Researcher: What is the target, and where does the binder sit on it?

Modeller: It is a Txe/YoeB family addiction module toxin from Actinomycetota, or possibly one domain of it. The binder, a nanobody, is modelled against a site in the target's N-terminal half, formed mainly by helices and a neighbouring strand. All the structures and binding effects here come from computation, and none from measurement.

Researcher: I number each chain sequentially, without an antibody numbering scheme.

The target sequence is: MPALTSIFFTHQAIADLEYWGKHNPDRLVKIGQLIDDAMKNPRKGIGLPKPLKYSLEGLWSRRITLEHRLVYSFDKTTLNIIQARHHYEDL

The starting nanobody is: QVQLAESGGGLVQPGGSLRLSCSASGGSAVILEDGWYRQAPGKQRELVASIIMFFEGKTNYADSVKGRFTISRDNVEKRVYLEMNNLKPEDTAVYYCNAESFRGEYWGQGTQVTVSS

Structure prediction before any mutation:
């Protein structure tokens, strides 16, 4: 699968990234690494990527920490960042 | 608001080296792209180098500085550097750091670099 070329951020994702930049810059760095890796291959790589099921079908997650997940979707060219804080069980 | 501050400018002889530094403080901490621009007397401001947060920190350089200048970024400390080697008189300019965030674009006040015998 060719690498993705664009990144889209939802309003929630932007708020989550700004939260981490303000409160824990190391986690912002980790999120950047997860995003870059997902751009290369959204289905495989670091952070234990897995597809989500049921009401969240079409979304994927990668682990930021035990408590926090990067939640995303993708198409042929674009990685869509949905959320970068909290667990997806709260969606 | 993000506030940018440059340092490291000065007078140097041709062939010399300088390291510019830009620090960011305040406001949102998420900087998506950092850049160094320069403006020589009587010329328009031009991009010298840029670095983005994503795509493994992809860089871009003006042709006139490729191989001589290196931009780098410290995301934890929110600092951006421009290593300038083999400086030439035509590199003489005011150098500005620039940052793009989700909330807008920010500029430093500029630091003078003078390359002269």
């Amino acid at each position: 699968m060719p690498a993705l070329t664009s990144i889209f951020f939802t309003h929630q994702a932007i708020a989550d990234l700004e939260y981490w930049g303000k409160h824990n810059p190391d986690r912002l760095v980790k999120i950047g690494q997860l995003i870059d890796d997902a751009m290369k291959n959204p289905r495989k790589g670091i952070g234990l990527p897995k597809p989500l099921k049921y009401s969240l079908e079409g979304l994927w997650s990668r682990r930021i920490t035990l408590e926090h997940r990067l939640v995303y979707s993708f198409d042929k060219t674009t990685l869509n960042i949905i959320q970068a804080r909290h667990h997806y069980e709260d969606l | 608001q993000v506030q940018l501050a440059e340092s490291g400018g000065g007078l140097v002889q041709p062939g010399g080296s300088l390291r510019l530094s830009c620090s960011a403080s305040g406001g949102s901490a998420v900087i998506l792209e950092d850049g160094w621009y320069r403006q020589a007397p009587g010329k328009q401001r031009e991009l010298v180098a840029s670095i983005i947060m994503f795509f493994e920190g992809k860089t871009n350089y003006a042709d006139s500085v490729k191989g001589r200048f290196t931009i780098s970024r410290d995301n934890v400390e929110k600092r951006v550097y421009l290593e300038m080697n083999n400086l030439k008189p035509e590199d003489t300019a005011v150098y500005y750091c620039n940052a793009e965030s989700f909330r807008g674009e920010y500029w430093g006040q500029g630091t003078q670099v003078t390359v002269s015998s």

That nanobody is our first baseline, meaning the best design so far, against which each variant is compared. What does F54W do in its CDR2?

Modeller: The binder's Phe54 lies against the target's Ile7, Phe9 and Ile35, and the tryptophan variant ranks worse. Trp54 keeps Phe9 but trades Ile7 and Ile35 for Leu17 and Gly32. The binder's Phe55 also loses the target's Thr5, and its Glu56 stops packing against the target's Lys40. The larger ring probably sits differently and disturbs the loop.

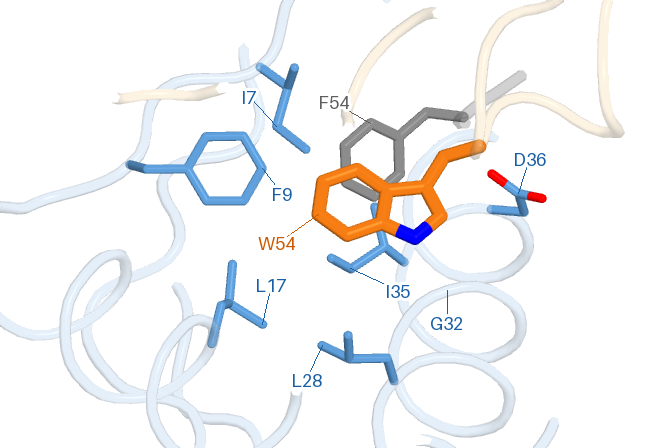
F54W near the target's Ile7, Phe9, Leu17 and Ile35, with the old side chain gray, the new one orange and target residues blue. The close-ups each come from a single predicted structure, whose polar contacts are dashed; the discussion ignores those that don't recur across predictions.

Researcher: What about F55Y, next door?

Modeller: Phe55 rests on the target's Thr5, Ile7 and Met39, while its backbone hydrogen-bonds to Asp36. The mutation is predicted to be neutral, so Phe55 stays. Tyrosine keeps all of that and adds a hydrogen bond to the Thr5 backbone. Such a bond may only repay the cost of taking the polar groups away from water.

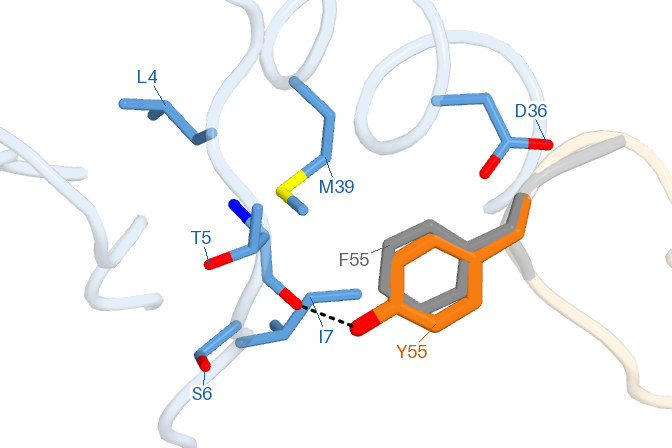
F55Y with the target's Thr5, Ile7, Asp36 and Met39.

Researcher: Over in CDR3, how does F102R fare?

Modeller: The binder's Phe102 covers the target's Phe9, Ile14 and Leu17. With arginine, predicted affinity falls sharply, and the nanobody has no reliable placement, so there are no new contacts to describe. A charged group is probably a poor partner for this hydrophobic patch.

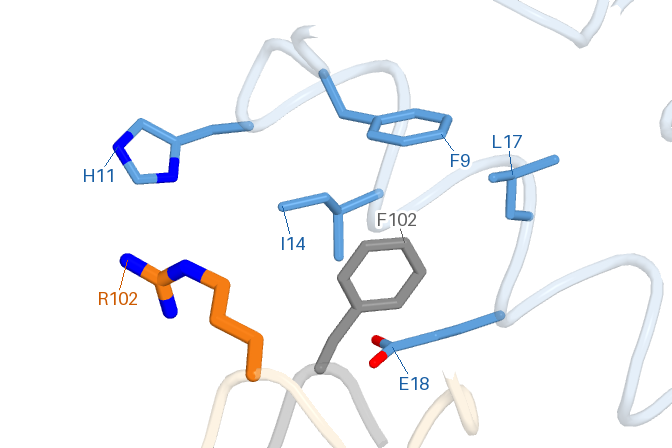
F102R laid onto the baseline's pose, near the target's Phe9, Ile14, Leu17 and Glu18.

Researcher: And F54V?

Modeller: Valine replaces the ring that meets the target's Ile7, Phe9 and Ile35. Predicted binding is far weaker, and the modelled arrangement becomes uncertain. Valine is hydrophobic, but probably too short to bridge the target's strand and helix.

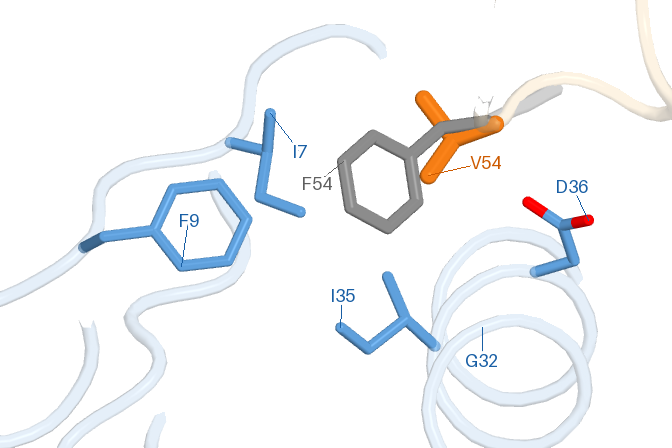
F54V beside the target's Ile7, Phe9 and Ile35.

Researcher: What happens with F102Y?

Modeller: This adds a hydroxyl to the ring lying on the target's Phe9, Ile14 and Leu17. The variant ranks much worse and has no trustworthy pose. Aromatic character alone seems insufficient: the hydroxyl may be crowded, or buried without a hydrogen-bond partner.

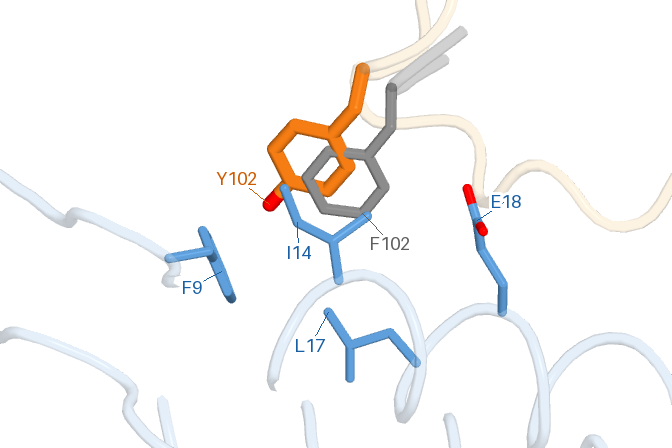
F102Y beside the target's Phe9, Ile14 and Leu17.

Researcher: How does F54I compare with the baseline?

Modeller: Isoleucine takes the place of Phe54 against the target's Ile7, Phe9 and Ile35. Predicted affinity decreases greatly, with no dependable binding geometry. Although larger than valine, isoleucine also branches close to the backbone, and it probably cannot reproduce the reach and flat face of a phenyl ring.

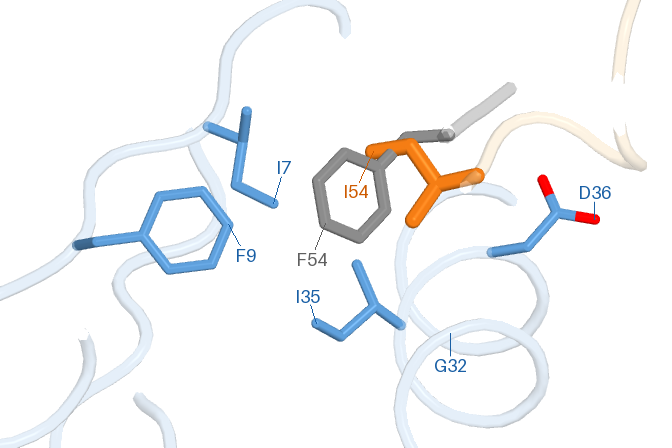
F54I with the target's Ile7, Phe9 and Ile35.

Researcher: Turning to CDR1, what does V30M do?

Modeller: The binder's Val30 nestles among the target's Leu17, Glu18 and Leu28. Methionine is predicted to be strongly deleterious, and the complex is no longer modelled with confidence. Both side chains are nonpolar, so I suspect shape: the space may suit a compact residue better than a long, flexible one.

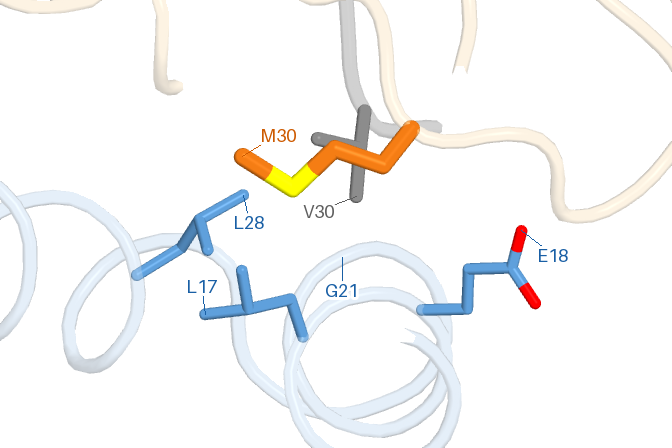
V30M among the target's Leu17, Glu18, Gly21 and Leu28.

Researcher: What is the prediction for F54R?

Modeller: Arginine replaces the phenyl group touching the target's Ile7, Phe9 and Ile35. This variant ranks far worse, and its position on the target is unresolved. It probably gives up the ring's packing while bringing a charge into nonpolar surroundings.

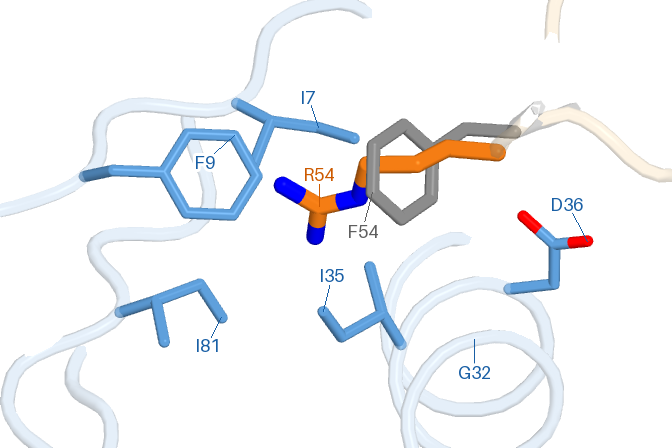
F54R laid onto the baseline's pose, near the target's Ile7, Phe9, Ile35 and Asp36.

Researcher: What about A29D in CDR1?

Modeller: The binder's Ala29 has no consistent contact with the target. Predicted affinity is essentially unchanged, and alanine stays. Asp29 only grazes the target's Glu18, so its charge can probably remain in water at the edge of the interface.

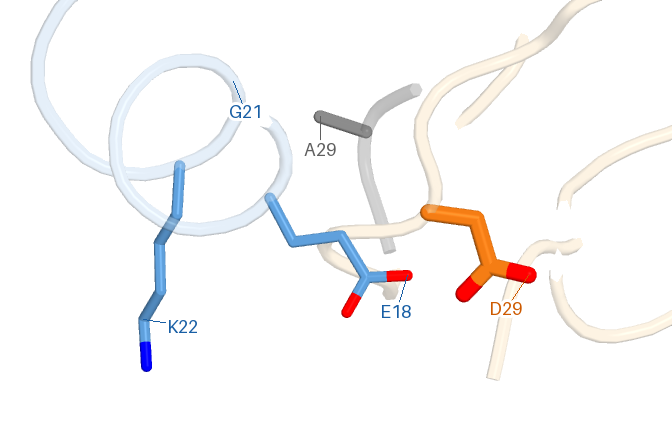
A29D near the target's Glu18, Gly21 and Lys22.

Researcher: And F102K?

Modeller: Lysine replaces the ring on the target's Phe9, Ile14 and Leu17. Predicted binding is much weaker, and no convincing pose emerges. Together with arginine and tyrosine, this suggests that the patch prefers a side chain with no polar tip.

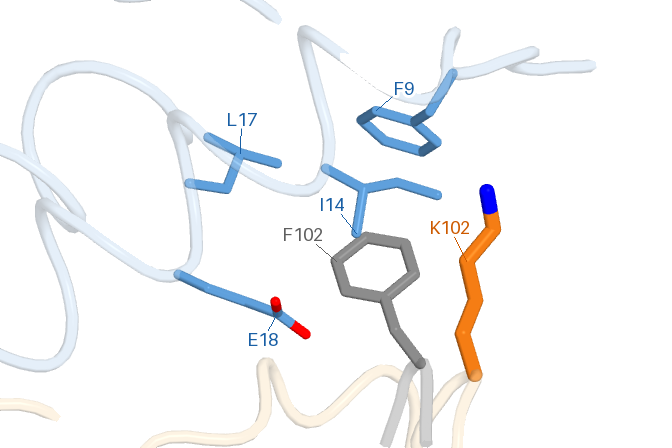
F102K laid onto the baseline's pose, near the target's Phe9, Ile14, Leu17 and Glu18.

Researcher: How does F54Y do?

Modeller: It puts a hydroxyl on the ring contacting the target's Ile7, Phe9 and Ile35. Predicted affinity falls steeply, and the docking is unreliable. The ring's tip may have neither room nor a partner for that group. This position appears sensitive to both shape and polarity.

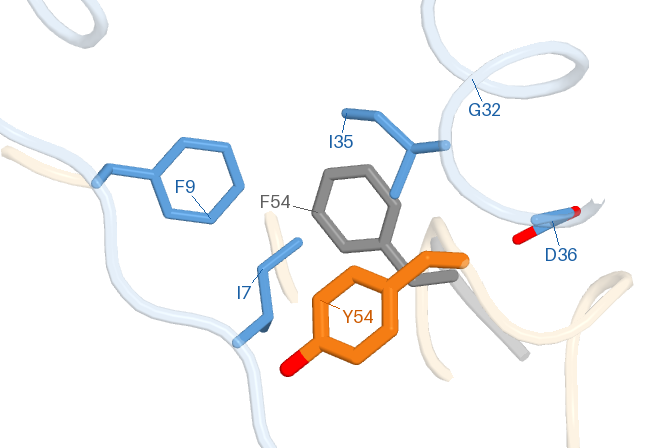
F54Y against the target's Ile7, Phe9 and Ile35.

Researcher: What does M53R do in CDR2?

Modeller: The binder's Met53 leans on the target's Leu28. Arginine is predicted to be highly deleterious, leaving the binding mode uncertain. Leucine offers nothing to compensate a charge, which may explain the result.

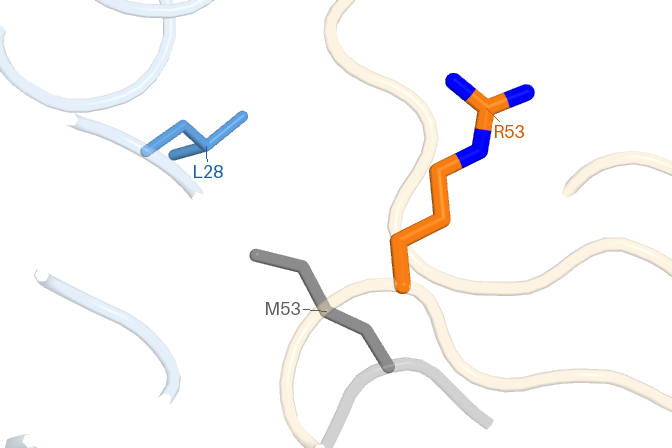
M53R next to the target's Leu28.

Researcher: And F55L?

Modeller: Phe55 contacts the target's Thr5, Ile7 and Met39, with a backbone hydrogen bond to Asp36. With leucine, predicted affinity decreases. The backbone bond survives, but the side-chain packing is lost. Since tyrosine is tolerated, an aromatic ring seems to supply the reach needed here.

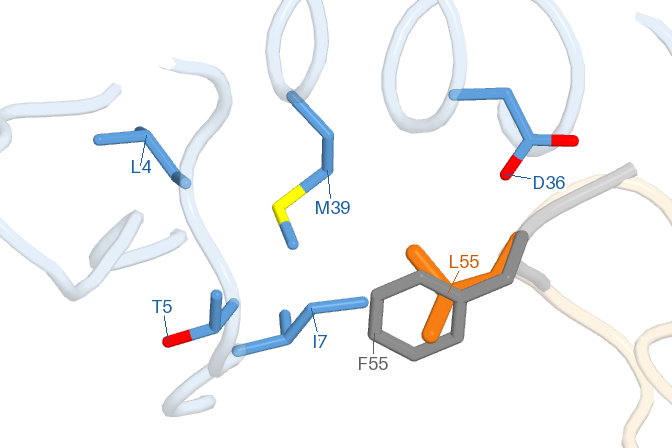
F55L with the target's Thr5, Ile7, Asp36 and Met39.

Researcher: What happens with M53F?

Modeller: Phenylalanine replaces the methionine resting on the target's Leu28. Predicted affinity rises, and this variant becomes the baseline. Phe53 keeps Leu28 and also reaches the target's Gly32, although the binder's Phe55 loses Thr5. Glycine has no side chain, so it leaves a stretch of helix surface that a flat, nonpolar ring can plausibly cover well.

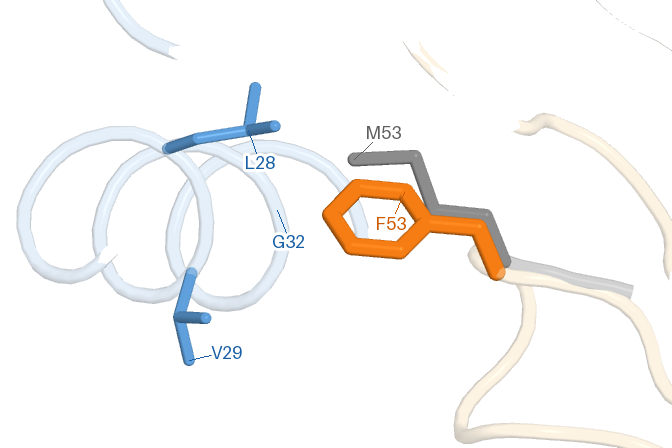
M53F beside the target's Leu28, Val29 and Gly32.

Researcher: With Phe53 in place, what does F54W do?

Modeller: In this baseline, Phe54 touches the target's Ile7, Phe9, Gly32 and Ile35. The variant ranks far worse, so Phe54 stays. Trp54 touches the same residues, so the contacts do not explain the drop. The bulkier ring may fit less comfortably among them.

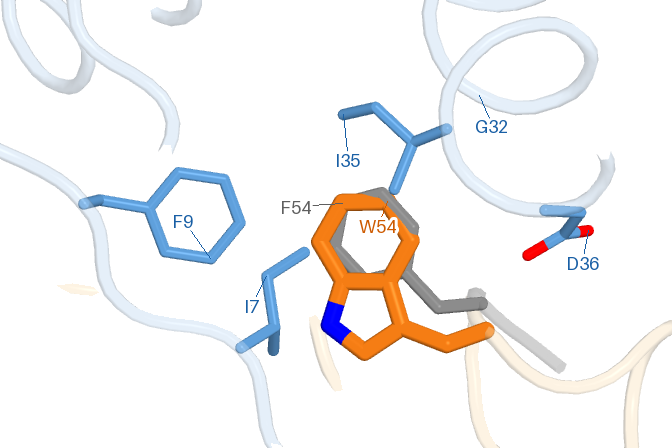
F54W in the Phe53 background, with the target's Ile7, Phe9, Gly32 and Ile35.

Researcher: What about S28L in the binder's CDR1?

Modeller: Ser28 lies against the target's Lys22. Leucine is predicted to be beneficial and joins Phe53 in the baseline. The binder's Leu28 makes no lasting target contact itself, but its neighbour Ala29 now packs against the target's Glu18. The benefit may be indirect, through a shift in how the loop sits.

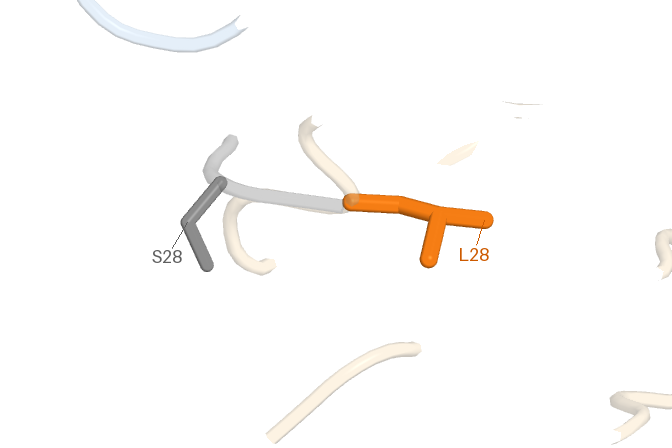
S28L with the previous binder laid onto the new pose, and no target residue close enough to be drawn.

Researcher: How does F53K fare?

Modeller: Phe53 covers the target's Leu28 and Gly32. With lysine, predicted affinity decreases sharply and the pose is in doubt, so Phe53 is retained. Methionine and phenylalanine both outperform a positively charged residue here, which suggests that this surface needs a nonpolar partner.

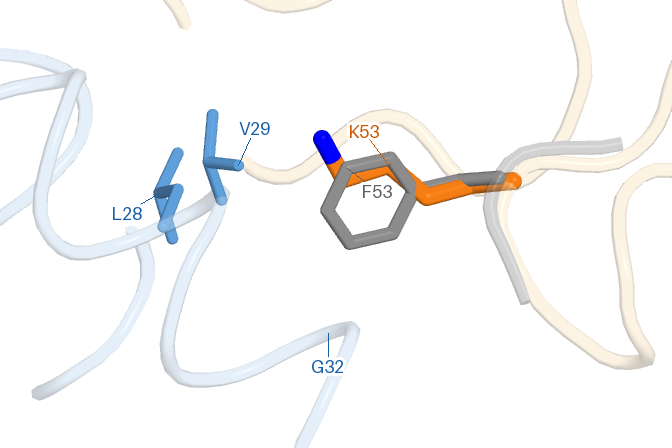
F53K near the target's Leu28, Val29 and Gly32.

Researcher: And I52M in CDR2?

Modeller: The binder's Ile52 makes no persistent contact with the target. Predicted binding is stronger with methionine, and the mutation enters the baseline. Met52 has no persistent contact either, so the interface offers no direct explanation. It might help position the aromatic residues that follow it.

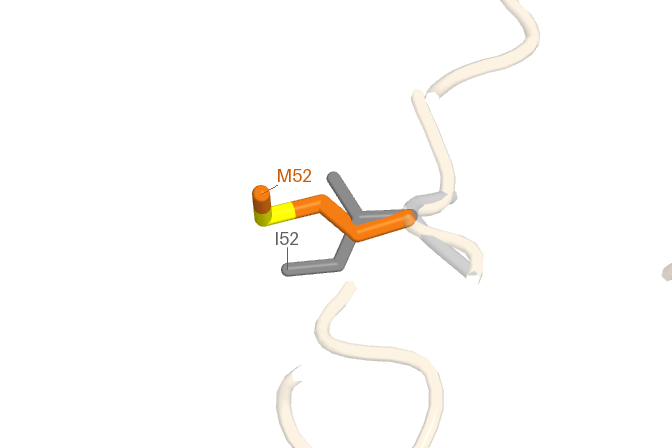
I52M, with no target residue close enough to be drawn.

Researcher: Which design is best overall?

Modeller: The one carrying S28L/I52M/M53F, which ranks far better than the starting nanobody and has a confidently predicted interface.

Its sequence is: QVQLAESGGGLVQPGGSLRLSCSASGGLAVILEDGWYRQAPGKQRELVASIMFFFEGKTNYADSVKGRFTISRDNVEKRVYLEMNNLKPEDTAVYYCNAESFRGEYWGQGTQVTVSS

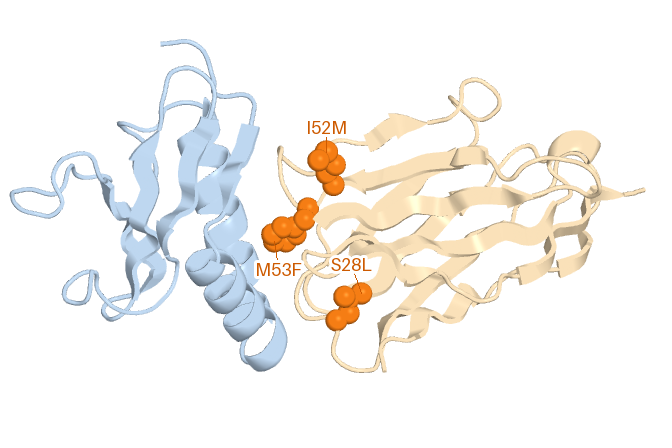
The whole final complex, with the target pale blue, the binder pale orange and the side chains that differ from the start as orange spheres.

Researcher: So what does this target want from a binder?

Modeller: The predictions favor closely fitting nonpolar side chains across its hydrophobic face. They favor phenylalanine at binder position 54, on the target's Ile7, Phe9, Gly32 and Ile35, and at 102, on Phe9, Ile14 and Leu17. Phenylalanine is also preferred at 53, over the target's Leu28 and Gly32. Position 55 takes phenylalanine or tyrosine against Ile7 and Met39, and position 30 suits compact valine among Leu17, Glu18 and Leu28.

Polar contacts border this core in the final model. The binder's Glu56 forms a salt bridge with the target's Lys40, and its Arg103 forms one with Glu18. The backbones of binder residues 55 and 56 hydrogen-bond to the target's Asp36, and framework Lys78 bonds to the backbone of the target's Gly21. Glu56, Arg103 and Lys78 are never varied, so their contributions are unknown. Leucine at binder position 28 and methionine at 52 are favored too, apparently indirectly.

The predictions argue against positive charges at binder positions 53, 54 and 102, a ring hydroxyl at 54 or 102, tryptophan or branched aliphatic residues at 54, leucine at 55 and methionine at 30. Hydrophobicity alone does not appear to be enough, because the side chain's shape must also match its patch of the target.